Engineer: The target is a CENP-V/GFA domain-containing protein from leotiomyceta.

Target sequence: MATTGSCSCGNIKWAFSGEPIVSCICHCNRCKRSNGSLCSLNLIVPAPSFRLPSGTPKAFTTQGGSGADATSHFCENCGSQLYITSSAAPGLVIIKSGTIDDVGLLEEKFKPTVEIHCDSKLGFVPNLTATSFAGQMPR

Starting nanobody: QVQLVESGGGLVQAGDSLRLSCAASGRTEFIYIMGWFRQAPGKERERVASILVAVGETDYADSVKGRFTISRDNAKRTLYLQMNTLKPEDTAVYYCAARWLFGDWYWGQGTQVTVSS

Computed backbone of the complex, before any changes:
Amino acid sequence: MATTGSCSCGNIKWAFSGEPIVSCICHCNRCKRSNGSLCSLNLIVPAPSFRLPSGTPKAFTTQGGSGADATSHFCENCGSQLYITSSAAPGLVIIKSGTIDDVGLLEEKFKPTVEIHCDSKLGFVPNLTATSFAGQMPR
Amino acid sequence: QVQLVESGGGLVQAGDSLRLSCAASGRTEFIYIMGWFRQAPGKERERVASILVAVGETDYADSVKGRFTISRDNAKRTLYLQMNTLKPEDTAVYYCAARWLFGDWYWGQGTQVTVSS
Repeated sequence: MATTGSCSCGNIKWAFSGEPIVSCICHCNRCKRSNGSLCSLNLIVPAPSFRLPSGTPKAFTTQGGSGADATSHFCENCGSQLYITSSAAPGLVIIKSGTIDDVGLLEEKFKPTVEIHCDSKLGFVPNLTATSFAGQMPR
Repeated sequence: QVQLVESGGGLVQAGDSLRLSCAASGRTEFIYIMGWFRQAPGKERERVASILVAVGETDYADSVKGRFTISRDNAKRTLYLQMNTLKPEDTAVYYCAARWLFGDWYWGQGTQVTVSS
């Protein structure tokens, strides 16, 4: 069964098969800036499970302090950010969950179970999941 | 915390086969990739083979393609490396490795493989 999503204007469509590895919330400042929001909501999937049935997103790459690249893939027509790839996370696609076609899945099947970079969580935001980490997941 | 324990190394003749095992324990639920690396004396550690845990997709260094096979038993949380047609240049300490989502690699202690001609 495939899960689908799209940008706001519909030009770009993504899909993944099977289950995500995790549904998570990230409170880091990069996520706040890239989304213009409190945090990001992410579906992390194996790259072989992910495809672009329609459209080609534009890419924007930044380099982190570790030297690893992070690439935002977005619709150049409507501005929607669809997913992230990174050289620090080989073999993964980090889908922006808000671009899912069936948002009801975010309440049920794909409800976030983990939140990370909680040291950067805005103070008025309560804990949103049962499992939280101050930074990345523990070593 | 993840613990990785390798076994199955030893001394063999060129042309022989060996099967390495790696038992993973602890908090393994967020491991997304596992692999085997090796380090020969005086050389840098190199990736030998890797596997994406959720989907089973594999990747191999060119020097081992066709001879080595990586596999994983999800129920036993065990990673394997089947090494066929061993050559003296395969002599190295072999390390099991695993990587958490958003984290660095965890490493085993290594197991010695020695291939005599």

Analyst: All structures and outcomes here are computed rather than measured, so any statement about binding is a prediction.

Engineer: Numbering sequentially along each chain, what comes of changing the binder's arginine 27 to isoleucine and glutamate 57 to tyrosine?

Analyst: The variant ranks worse than the starting design, which remains the baseline. Arg27 in CDR1 has no lasting target contact, while Glu57 in CDR2 rests against the target's Pro48. The variant cannot be placed reliably, leaving the cause open.

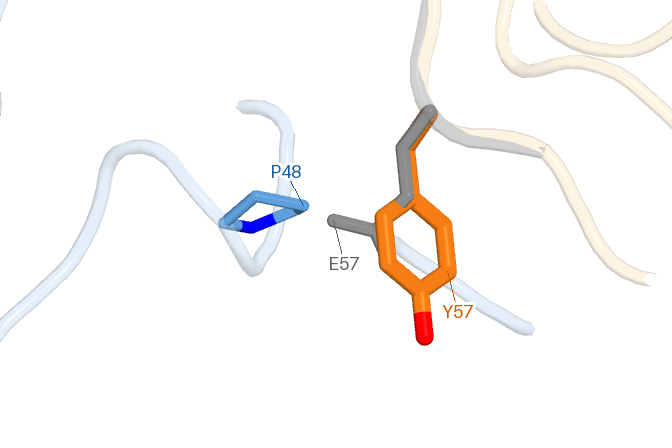
Glutamate 57 to tyrosine near Pro48, overlaid on the earlier pose, with old side chains gray, new ones orange and target residues blue. Here and below, any dashes link polar atoms that lie close in one sampled model; the text goes by what most predictions agree on, which may be fewer bonds.

Engineer: What about arginine 99 to lysine and tryptophan 100 to lysine, in CDR3?

Analyst: The modelled interaction gets much stronger, and both swaps enter the baseline. Arg99's hydrogen bond to the target's Ala88 backbone and Trp100's packing against Met137 and Pro138 give way to glancing contacts. Meanwhile, binder Phe30 gains target Val22, and binder Leu101 trades Ile21 for Ile44. Slimmer side chains may let these hydrophobic neighbors settle better.

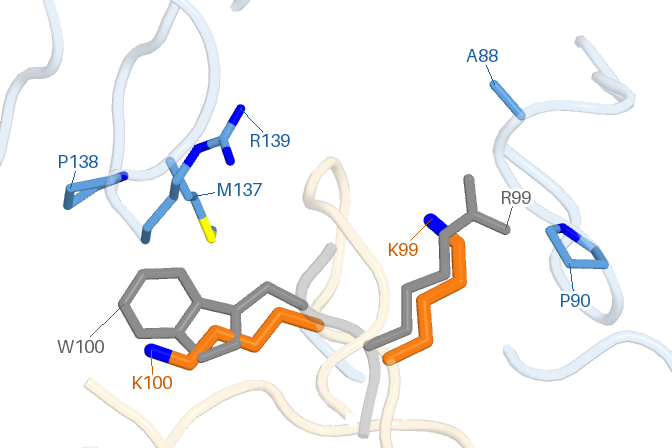
Arginine 99 to lysine and tryptophan 100 to lysine, with target Ala88, Pro90, Met137, Pro138 and Arg139.

Engineer: And leucine 52 to glycine with lysine 99 to histidine?

Analyst: That pair is predicted to be very harmful, with no dependable pose. Glycine removes the CDR2 side chain lying against the target's Pro48 and Gly91, and histidine lacks lysine's reach and reliable charge. Either could matter.

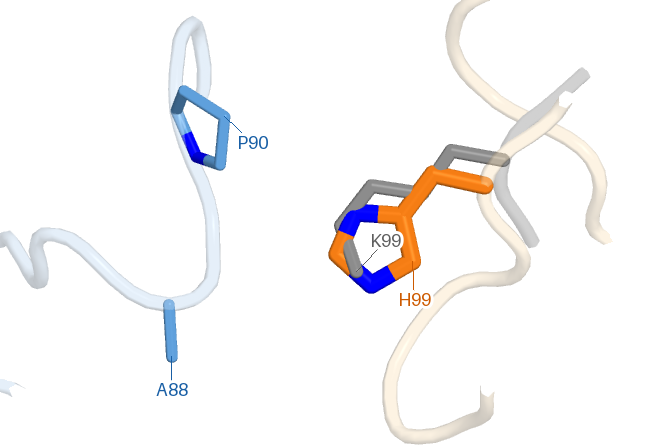
Lysine 99 to histidine, beside target Ala88 and Pro90.

Engineer: How does phenylalanine 102 to leucine fare alone?

Analyst: It ranks worse. The CDR3 ring touches the target's Cys24, Ile44, Ile116 and Gln136, whereas leucine reaches only Ile44 and Met137. A broad aromatic face probably fills this largely hydrophobic patch better.

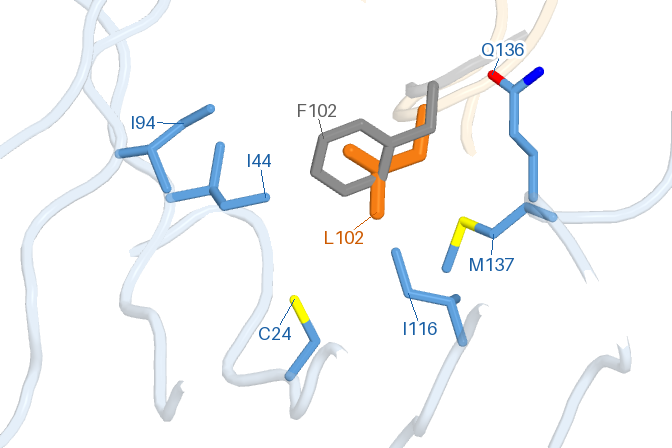
Phenylalanine 102 to leucine, among target Cys24, Ile44, Ile116, Gln136 and Met137.

Engineer: Suppose we change isoleucine 33 to arginine and lysine 99 to arginine?

Analyst: The modelled interaction gets far weaker, and the pose is uncertain. Ile33 in CDR1 lies against the target's Pro90, a nonpolar ring that may not suit a charged neighbor, though the effect of restoring Arg99 cannot be separated out.

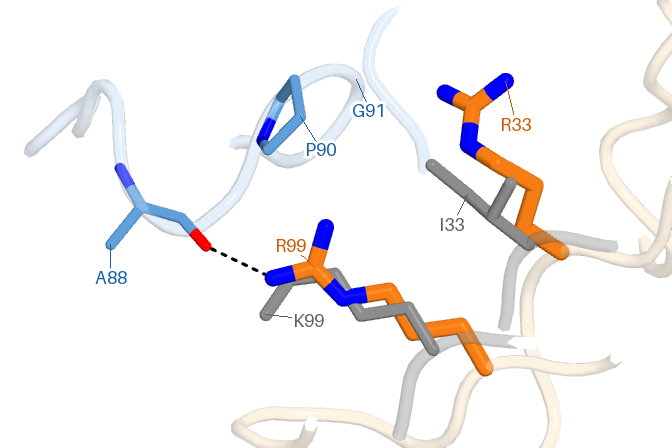
Isoleucine 33 to arginine and lysine 99 to arginine, near target Ala88, Pro90 and Gly91.

Engineer: What happens with alanine 54 to glycine and lysine 100 to arginine?

Analyst: The ranking hardly moves, so the baseline stays. CDR2 loses Ala54's faint contact with the target's Ile21 and Pro46. Arg100 packs against target Met137 and hydrogen-bonds to the Pro138 backbone, but binder Phe30 leaves Val22. Gains and losses may cancel.

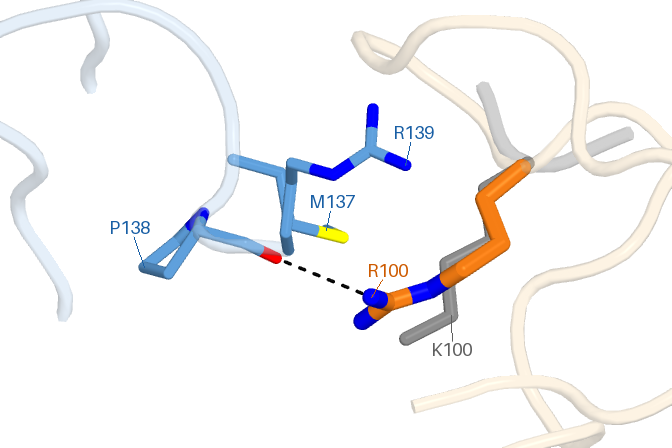
Lysine 100 to arginine, beside target Met137, Pro138 and Arg139.

Engineer: And lysine 99 to isoleucine by itself?

Analyst: It is computed to be highly unfavorable. Lysine only grazes the target's Ala88 and Pro90, and isoleucine holds no contact, too small a difference to explain the drop. Lysine's length or its ability to donate hydrogen bonds may matter.

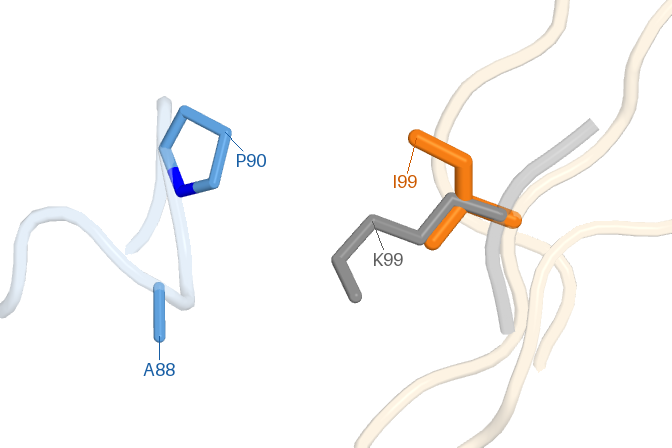
Lysine 99 to isoleucine, near target Ala88 and Pro90.

Engineer: What about arginine 27 to lysine with phenylalanine 102 to leucine?

Analyst: This variant ranks far worse. Neither residue at 27 engages the target. Leu102 keeps only the target's Ile44, and binder Phe30 loses Val22, again suggesting a poorly filled hydrophobic patch.

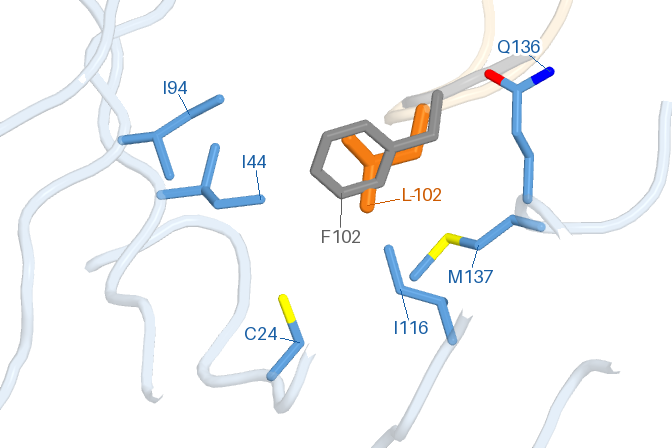
Phenylalanine 102 to leucine, with target Cys24, Ile44, Ile116 and Gln136.

Engineer: How about leucine 52 to isoleucine with phenylalanine 102 to leucine?

Analyst: The modelled interaction weakens sharply, and no trustworthy pose emerges. Leu102 is already unfavorable alone, and isoleucine's branch near the backbone may also disturb the fit against the target's Pro48 and Gly91.

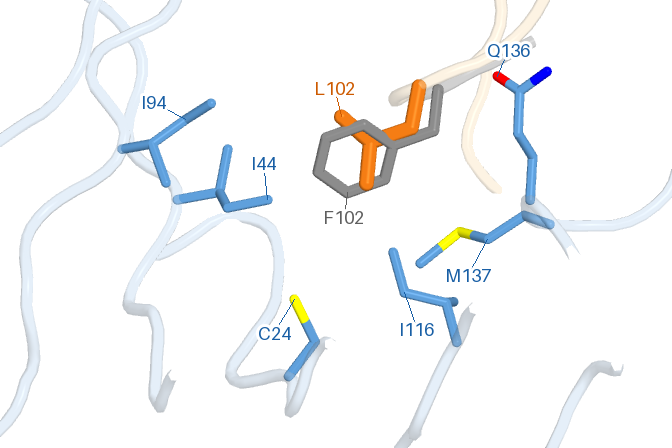
Phenylalanine 102 to leucine, beside target Cys24, Ile44, Ile116 and Met137.

Engineer: Within CDR2, what do valine 53 to leucine and glutamate 57 to aspartate do?

Analyst: Together they are predicted to be helpful, and both join the baseline. Position 53 still makes no stable contact, and the shorter Asp57 still meets the target's Pro48. Binder Lys99 now hydrogen-bonds to the Ala88 backbone while Phe30 loses Val22, but poorer variants share those shifts, so the gain is unexplained.

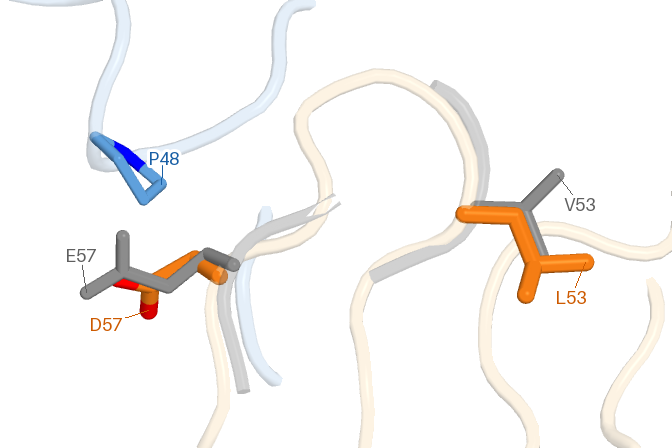
Valine 53 to leucine and glutamate 57 to aspartate, with target Pro48.

Engineer: And lysine 99 to methionine with phenylalanine 102 to isoleucine?

Analyst: That is computed to be strongly unfavorable, without a reliable pose. Methionine cannot donate lysine's hydrogen bond to the target's Ala88, and isoleucine lacks the ring that covers Cys24, Ile44, Ile116 and Met137. Both losses could contribute.

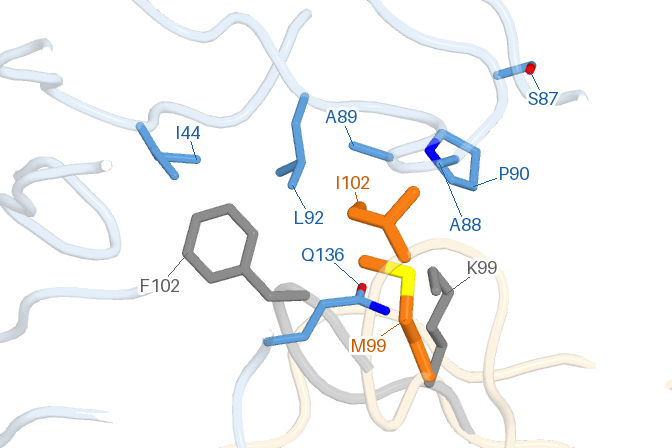
Lysine 99 to methionine and phenylalanine 102 to isoleucine, overlaid on the earlier pose near target Ile44, Ala88, Pro90 and Gln136.

Engineer: What of phenylalanine 102 to leucine with aspartate 104 to arginine?

Analyst: It ranks worse, although Leu102 keeps the ring's partners and adds a backbone hydrogen bond with the target's Met137. Asp104 in CDR3 brushes target Arg139, while Arg104 brushes Gln136 instead. The contacts explain little, though looser packing or repulsion from Arg139 is plausible.

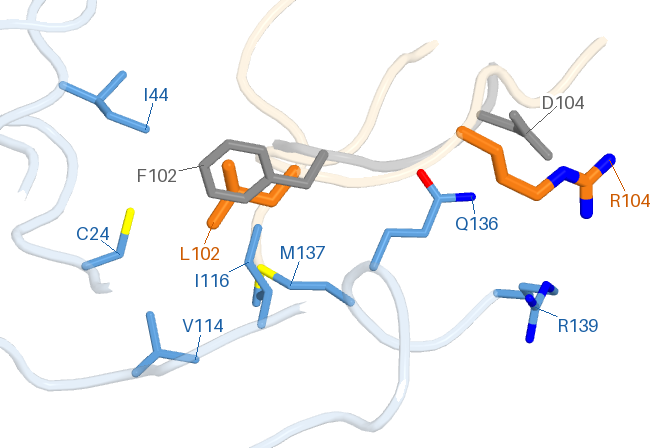
Phenylalanine 102 to leucine and aspartate 104 to arginine, with target Cys24, Ile44, Ile116, Gln136, Met137 and Arg139.

Engineer: How does isoleucine 33 to methionine do?

Analyst: The modelled interaction gets stronger, and Met33 is carried forward. Ile33 has no persistent contact in the baseline, whereas the longer, flexible methionine reaches the target's Pro90, apparently a good nonpolar match. Binder Lys99 lets go of Pro90, Phe30 gains Val114, and Phe102 forms a backbone hydrogen bond with Met137.

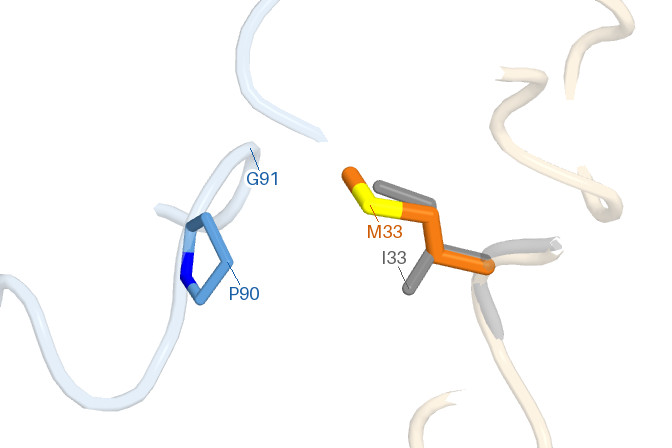
Isoleucine 33 to methionine, beside target Pro90 and Gly91.

Engineer: And methionine 33 to arginine with aspartate 57 to serine?

Analyst: The pair is predicted to be very harmful. Arg33 only skims the target's Pro90, and Ser57 only skims Pro48. Losing close packing on both prolines seems to outweigh new contacts from binder Phe30 to Val22 and Val55 to Pro48.

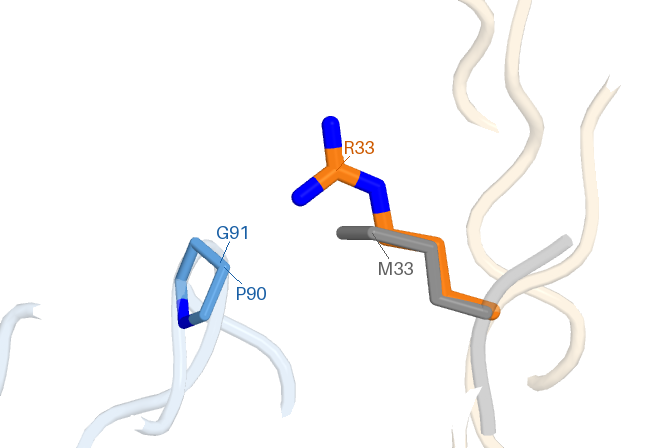
Methionine 33 to arginine, beside target Pro90 and Gly91.

Engineer: What about valine 55 to tyrosine with phenylalanine 102 to methionine?

Analyst: The variant ranks worse. Tyr55 in CDR2 keeps valine's contact with the target's Pro46 and hydrogen-bonds to the Glu19 backbone, while binder Lys100 engages Arg139. But Met102 retains only Ile44 and Ile116, giving up Val22, Cys24, Gln136 and Met137, which is the likelier cost.

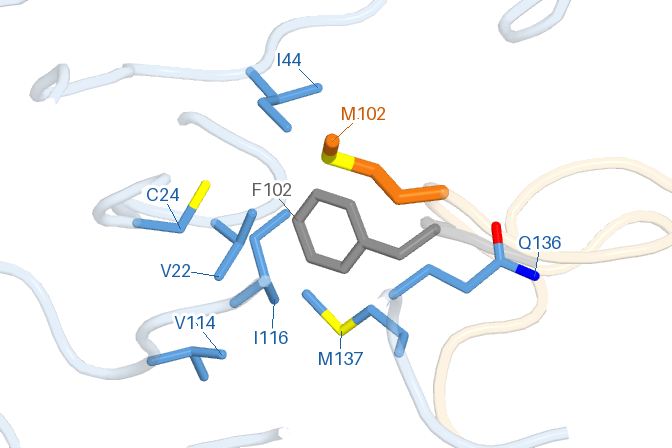
Phenylalanine 102 to methionine, among target Val22, Cys24, Ile44, Ile116, Gln136 and Met137.

Engineer: And glycine 56 to serine with aspartate 104 to glycine?

Analyst: They are predicted to be harmless but no better, so the baseline stands. Position 56 in CDR2 stays clear of the target, and Asp104's faint contact with target Arg139 appears dispensable.

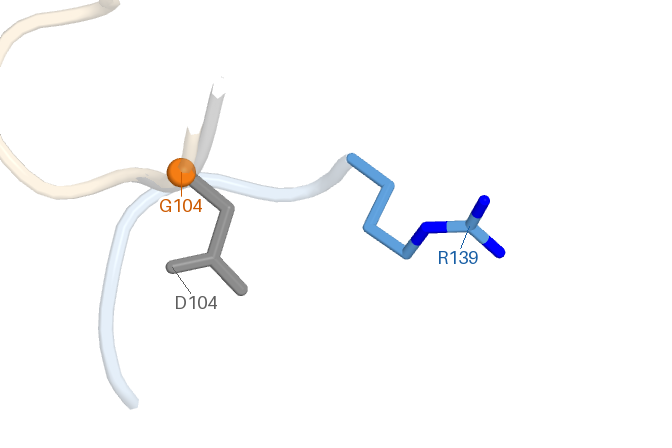
Aspartate 104 to glycine, near target Arg139.

Engineer: How do tyrosine 32 to methionine and leucine 101 to isoleucine fare?

Analyst: The modelled interaction gets much weaker, with no convincing pose. Tyr32 in CDR1 hydrogen-bonds to the target's Pro90 backbone and leans on Leu92, while Leu101 in CDR3 covers Val22 and Ile44. Losing the hydroxyl-bearing ring or reshaping the leucine could be responsible.

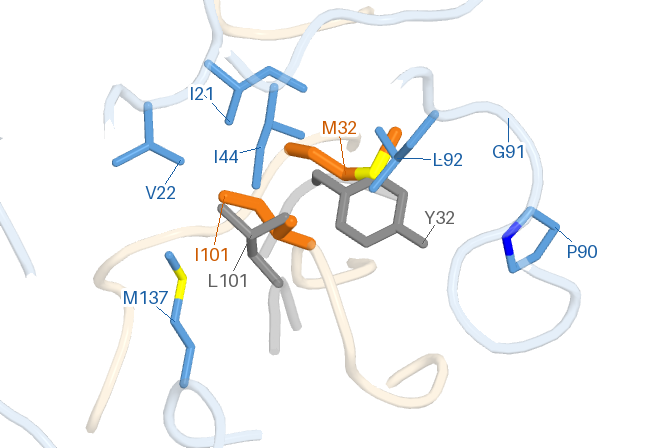
Tyrosine 32 to methionine and leucine 101 to isoleucine, with target Val22, Ile44, Pro90 and Leu92.

Engineer: Which design comes out best overall?

Analyst: The one carrying Met33, Leu53, Asp57, Lys99 and Lys100. It ranks far better than the start, with moderate confidence in its predicted interface.

Its sequence: QVQLVESGGGLVQAGDSLRLSCAASGRTEFIYMMGWFRQAPGKERERVASILLAVGDTDYADSVKGRFTISRDNAKRTLYLQMNTLKPEDTAVYYCAAKKLFGDWYWGQGTQVTVSS

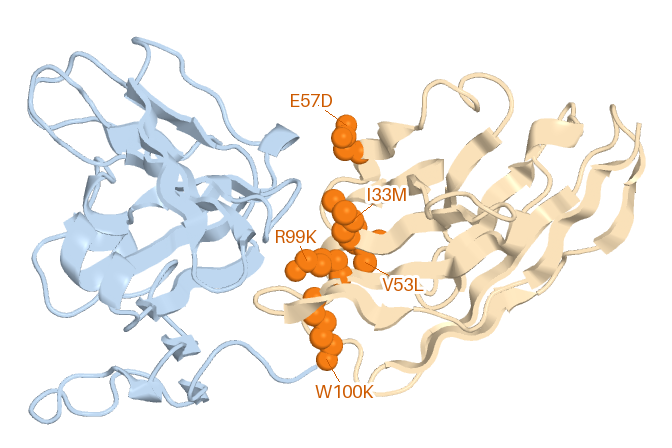
The final complex, target pale blue and binder pale orange, with side chains that differ from the start as orange spheres.

Engineer: So what does this target want from a binder?

Analyst: The predictions favor an aromatic Phe102 on the patch formed by the target's Val22, Cys24, Ile44, Ile116 and Met137, supported by the binder's hydrophobic Leu101 and Phe30. Along the target's Ala88 to Leu92 stretch, they favor Lys99 and Tyr32 for backbone hydrogen bonds and Met33 for nonpolar packing. Binder Leu52, Val55 and Asp57 cover target Pro46 and Pro48, and Tyr106 rests on Arg139.

The clearest things to avoid are leucine at 102 and isoleucine at 99, each unfavorable alone. Evidence against Trp100, Arg33 and changes to Tyr32, Leu52 or Leu101 comes only from paired swaps. Binder positions 54 and 56 look tolerant of small residues.